Fitting a nanobody to a DUF3010 family protein

This site on a DUF3010 family protein from Bacteroidota posed a problem of mixed chemistry. An exposed phenylalanine and two methionines lay among loop backbone groups that needed hydrogen bonds, while a nonpolar helical patch bordered an aspartate and an arginine. A binder had to cover the greasy surfaces without stranding the polar groups. All structures and binding effects described here were computed, not measured.

Target sequence: MKVIAIDINGSRVIFYAVERLADGSFANITGGFKSITVKDDYDNEEIREFQSTVHSFFDNLNPDRIGVIKRMTKGMFAASPVSFKLEGLIQCYKNRDIEFISPVTLTAHFKKNAFTLAPQFNYQTDAARLAQYLFS

Starting nanobody: EVQLVESGGGLVQPGGSLRLSCAASGGTVNLNAVGWFRQAPGKEREFVAAIRSLEGRTAYADSVKGRFTISADNSKNTAYLQMNSLKPEDTAVYYCAKLLGSVPEDWGQGTLVTVSS

Numbering is sequential along each chain, with no antibody scheme, and all mutations are in the binder. At the start, its CDR1 lay along the target's N122, T125 and D126, and CDR2 reached N9 and the F77 loop. In CDR3, L100 sat against the target's P103 and L106, while K98 and E105 formed salt bridges with target D126 and R129, respectively.

The first trial, E55I/L100Y, was expected to hurt binding badly. Binder E55 had rested against target N9 and G10, and L100 against the helical patch, but the mutant could not be placed reliably. Lost polarity in CDR2 or excess bulk in CDR3 could have been responsible.

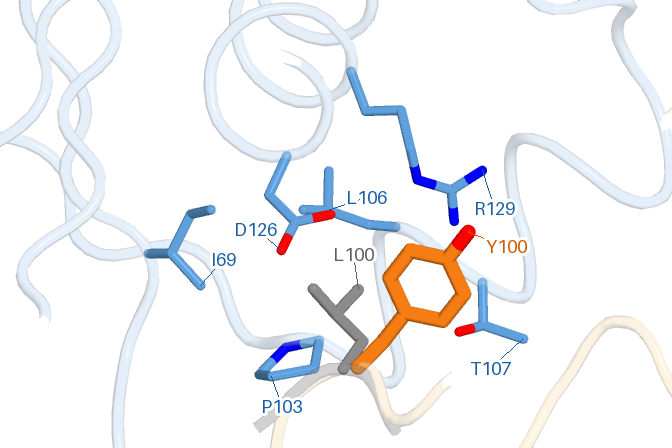
L100Y near target P103, L106 and D126, with the old side chain gray, the new one orange and target residues blue. In every panel, a dashed line is a polar contact in that particular model; the discussion ignores those that don't recur across predictions.

In trial 2, R52E/S102R was expected to help. In CDR2, the arginine's hydrogen bond to the target's F77 backbone gave way to a glutamate touching N9. In CDR3, the new arginine kept serine's contacts with target M72 and F77 and reached A79, while binder G101 gained a backbone hydrogen bond with M72. The longer side chain plausibly covered the loop better, though credit belonged to the pair. This became the working design.

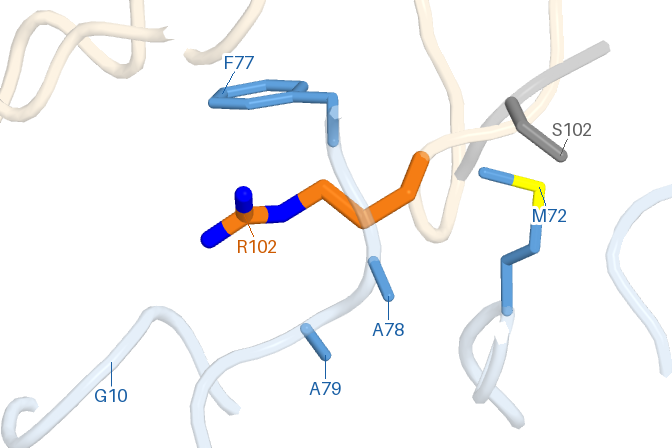
S102R beside target M72, F77 and A79.

L54Y/G101N, in trial 3, was expected to hurt severely. Binder L54 had touched target N9 and Y123, and G101 had bonded to M72. No dependable complex emerged, perhaps because the close backbone approach at 101 left little room for a side chain.

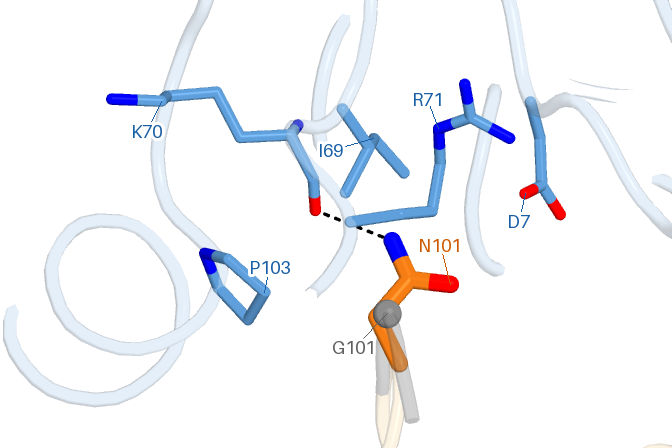
G101N near target I69, K70 and R71.

Trial 4 made L99V/L100I, which was expected to hurt greatly. These CDR3 leucines had contacted target F77 and the I69, P103 and L106 patch, respectively, and the mutant's placement was uncertain. Both replacements branch next to the backbone, suggesting that shape mattered as well as hydrophobicity.

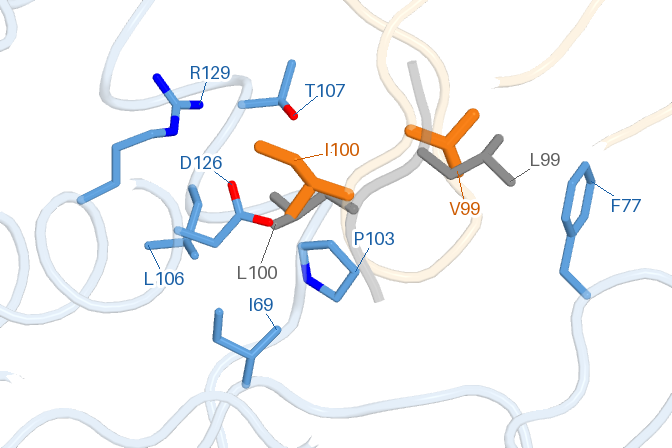
L99V/L100I with target F77, I69, P103 and L106.

With E52P/G101V, trial 5 was expected to hurt heavily. The binder's contacts with target N9 and M72 could not be followed, as no trustworthy arrangement was found. Proline and valine both restrict the backbone and may have distorted their loops.

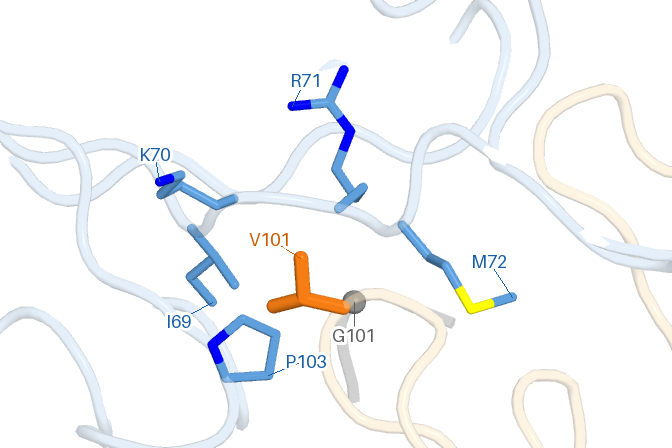
G101V laid onto the working design's pose, near target K70, R71 and M72.

Trial 6, A50E/L100T, was expected to do great harm and gave no reliable model. Binder A50 had touched target F77, so a charge beside that ring was probably costly, as was a small polar residue replacing L100 on the helical patch.

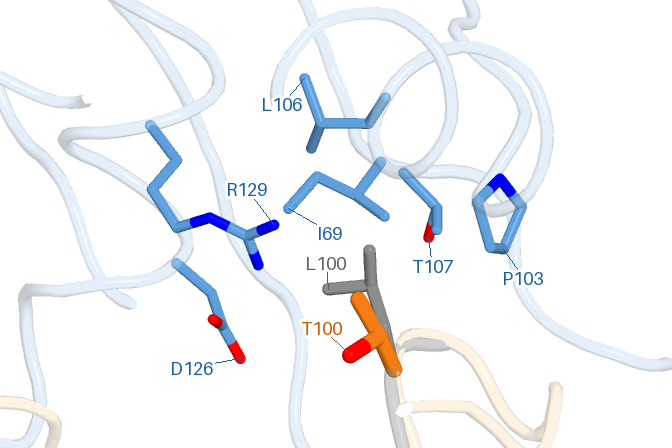
L100T laid onto the working design's pose, near target I69, P103 and L106.

For N32T/G101D in trial 7, the expected harm was large. Binder N32, in CDR1, had hydrogen-bonded to the target's Y123 backbone, and G101 to that of M72. The binding mode became uncertain, as with the other replacements of this glycine, though none was tested alone.

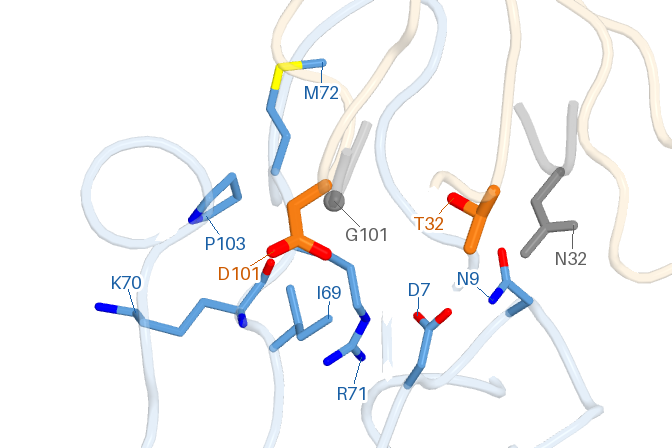
N32T/G101D laid onto the working design's pose, near target D7, N9 and M72.

N30D/R102D, in trial 8, was expected to hurt sharply and left the docking unresolved. Binder N30 had hydrogen-bonded to target D126, which an aspartate would tend to repel. The short aspartate at 102 was also unlikely to match arginine's coverage of the F77 loop.

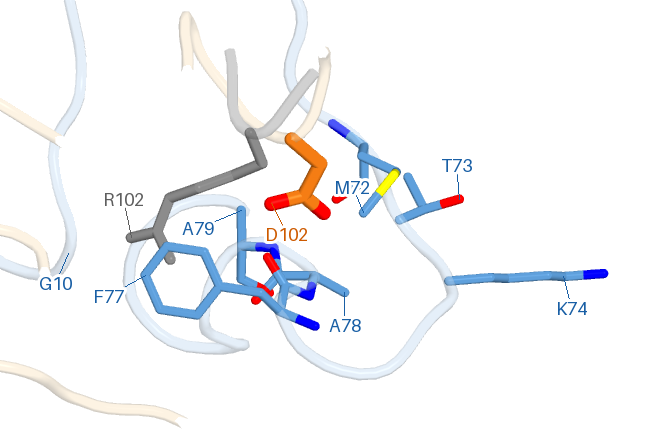
R102D laid onto the working design's pose, near target M72, F77 and A79.

Trial 9 paired L100F/R102D and was expected to hurt. The phenylalanine kept the leucine's target partners, whereas the aspartate touched M72 and M76 but gave up F77 and A79. Lost coverage of that loop offered the likelier explanation.

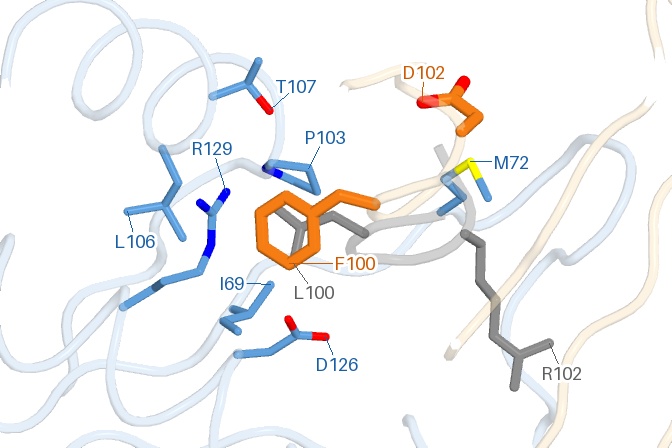
L100F/R102D with target M72, I69, P103 and L106.

In trial 10, T28I/L100F was expected to hurt badly. In CDR1, isoleucine reached target F115 and P119 where threonine had only grazed T125, and F100 again kept the leucine's partners. However, binder N32 and E55 lost hydrogen bonds to the target backbone, so the added bulk may have disturbed the fit elsewhere.

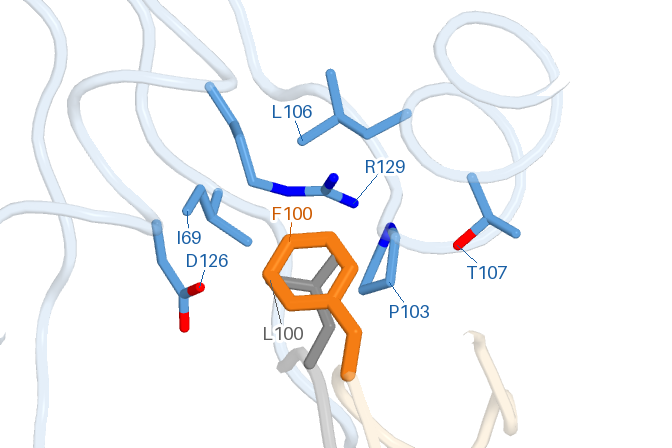
L100F against target I69, P103, L106 and D126.

Trial 11, L54Q/R57T, was expected to make little difference. In CDR2, glutamine kept contact with target Y123 and traded N9 for a hydrogen bond to R12, while threonine lost arginine's contact with S80 and merely brushed F77. The new bond perhaps offset losses here and in CDR1. The pair was not kept.

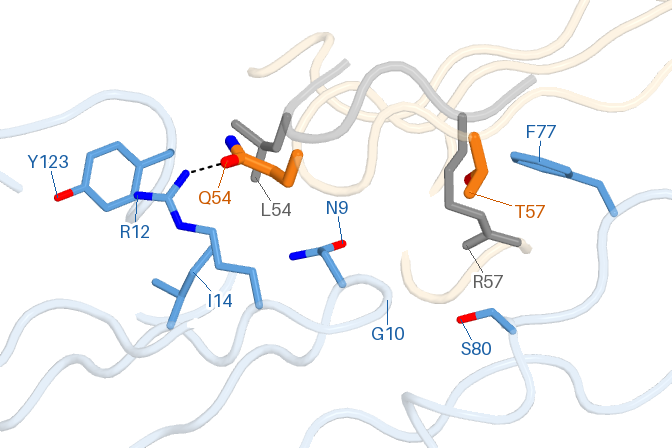
L54Q/R57T with target R12, Y123, F77 and S80.

N30S/R57K was expected to help in trial 12, and became the working design. Serine gave up asparagine's hydrogen bond to target D126 and only skimmed N122 and T125. Lysine exchanged arginine's contact with target S80 for one with F77 and hydrogen-bonded to the A78 backbone, while binder E55 gained a bond to S80. A closer fit of CDR2 to this loop may have outweighed the CDR1 losses.

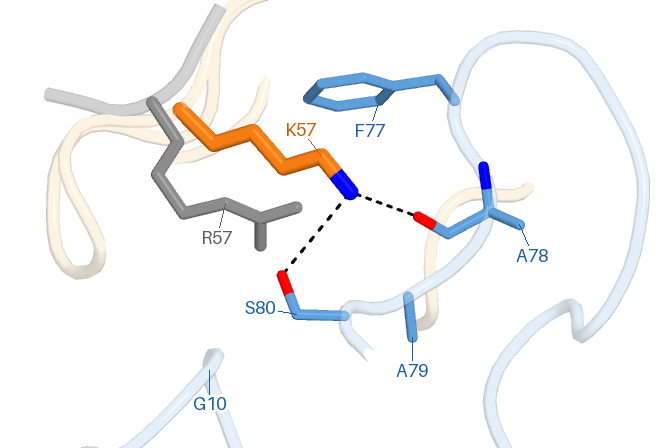
R57K beside target F77, A78 and S80.

Trial 13 introduced V34A/D106V, which was expected to help and was carried forward. Neither position, in CDR1 and CDR3 respectively, had a lasting target contact before or after. Binder K98 no longer sat near the like-charged target R129, but E105 lost its hydrogen bond to T107. The contacts did not clearly explain the gain.

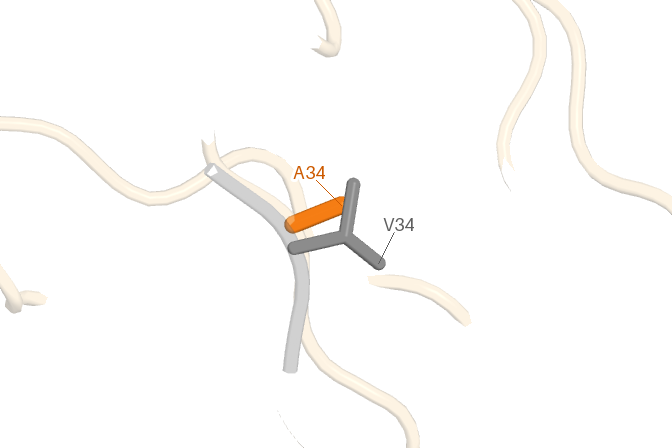
V34A, with no target residue close enough to be drawn.

E52R/R102D, in trial 14, was expected to hurt greatly. By then binder R102 lay along target M72, F77, A78 and A79, hydrogen-bonding to the F77 and A78 backbone. Aspartate, which cannot donate such bonds from its charged side chain, kept only M72, and the neighboring G101 lost its backbone bond. Arginine at 52 kept target F77 but lost N9.

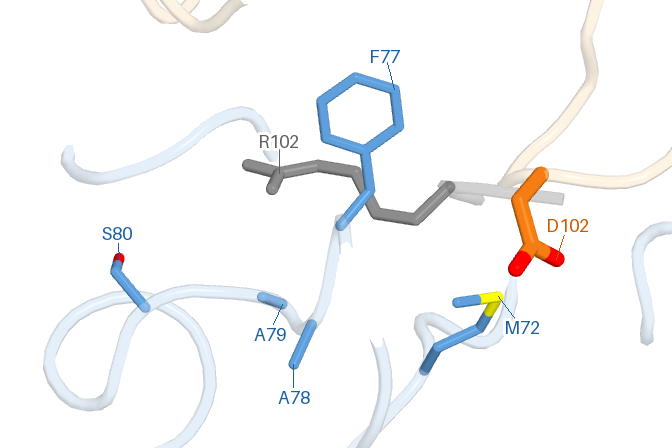
R102D near target M72, F77, A78 and A79.

In trial 15, S30D/E105L was expected to hurt severely. Binder S30 had settled into a hydrogen bond with target N122; aspartate lost it and brought a negative charge close to D126. Leucine at 105 touched target T107 and R129 but could not replace the salt bridge. Both mutations plausibly spoiled the charge match.

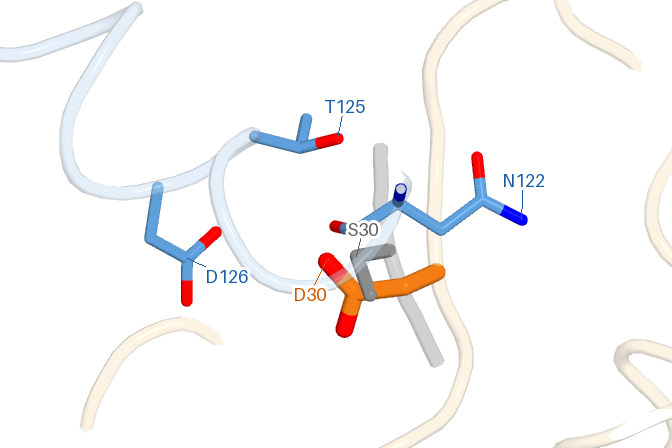
S30D beside target N122, T125 and D126.

Trial 16 restored starting residues through S30N/E52R and was expected to hurt. Asparagine bonded to the target's N122 backbone but lost T125. Arginine lost target N9 and bonded to the A78 backbone, while binder K57 and A59 came away from F77. It may have competed with its neighbors for that loop.

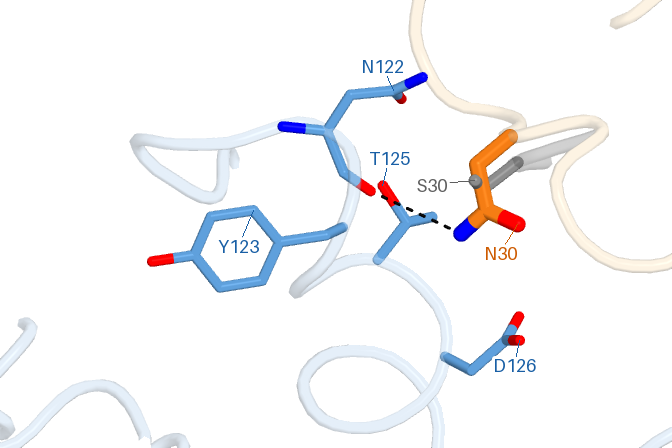
S30N near target N122, Y123 and T125.

T28S/I51N, in trial 17, was expected to hurt as well. Position 28 kept target F115 but lost its backbone hydrogen bond to R129, and position 51 in CDR2 lost a faint contact with F77. The binder shifted on the target, perhaps because the isoleucine had supported CDR2 from within.

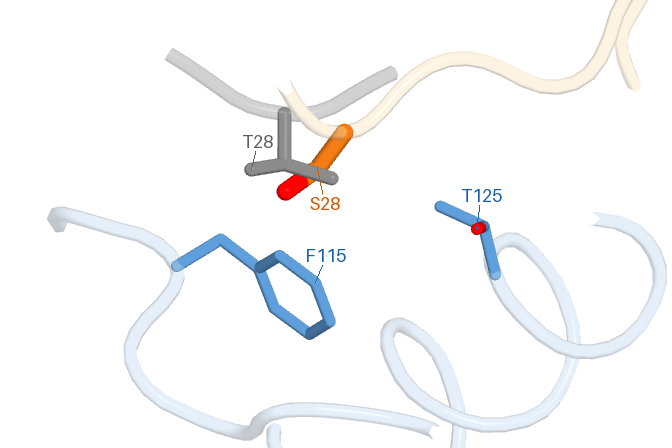
T28S beside target F115 and T125.

For trial 18, E55D/A59F, the expectation was a large loss of binding. The shorter acid hardly reached target N9 and G10 and lost the hydrogen bond to S80. Phenylalanine lost alanine's contact with target F77, as did binder A50, E52 and K57, suggesting that the ring could not be accommodated there.

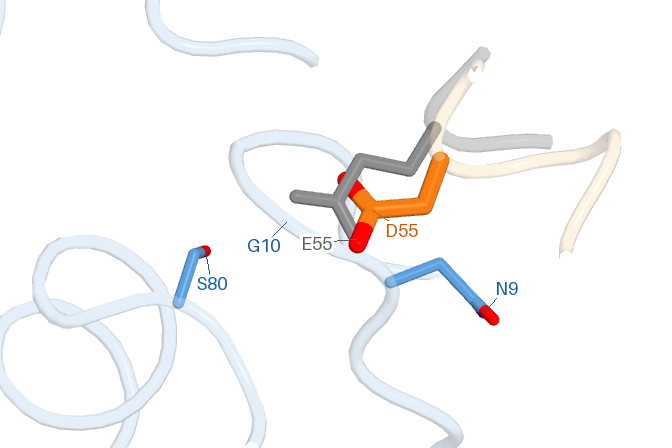
E55D near target N9, G10 and S80.

The best design overall came from trial 13. It carried N30S/V34A/R52E/R57K/S102R/D106V, had a confidently modelled interface, and was predicted to bind far better than the start.

Final nanobody: EVQLVESGGGLVQPGGSLRLSCAASGGTVSLNAAGWFRQAPGKEREFVAAIESLEGKTAYADSVKGRFTISADNSKNTAYLQMNSLKPEDTAVYYCAKLLGRVPEVWGQGTLVTVSS

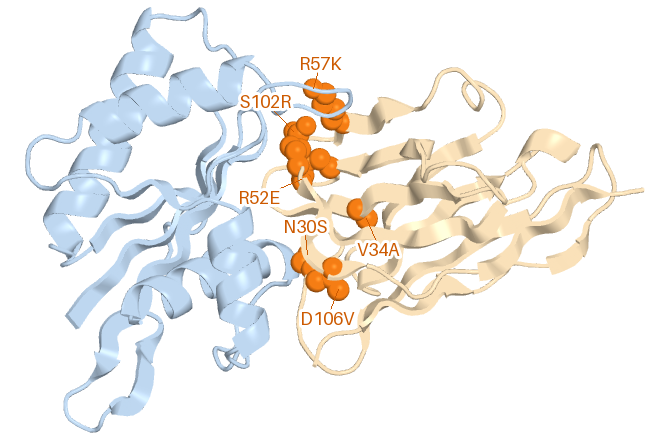
The whole final complex, with the target pale blue, the binder pale orange and side chains differing from the start as orange spheres.

Because mutations came in pairs, preferences at single positions remained inferences. The predictions favored surrounding target F77 with small residues at binder 50 and 59, leucine at 99, and the long side chains of E52, K57 and especially R102, which also bonded to the loop's backbone. They favored leucine at 100 for the target's I69, P103 and L106 patch, and glycine at 101 against M72. On the polar margins, binder K98 and E105 complemented target D126 and R129, E55 reached S80, and a small neutral residue at 30 suited N122, while 54 tolerated leucine or glutamine. The changes to avoid were acids at binder 30 or 102, any side chain at 101, replacement of L100, shortening of E55 and added bulk at 59.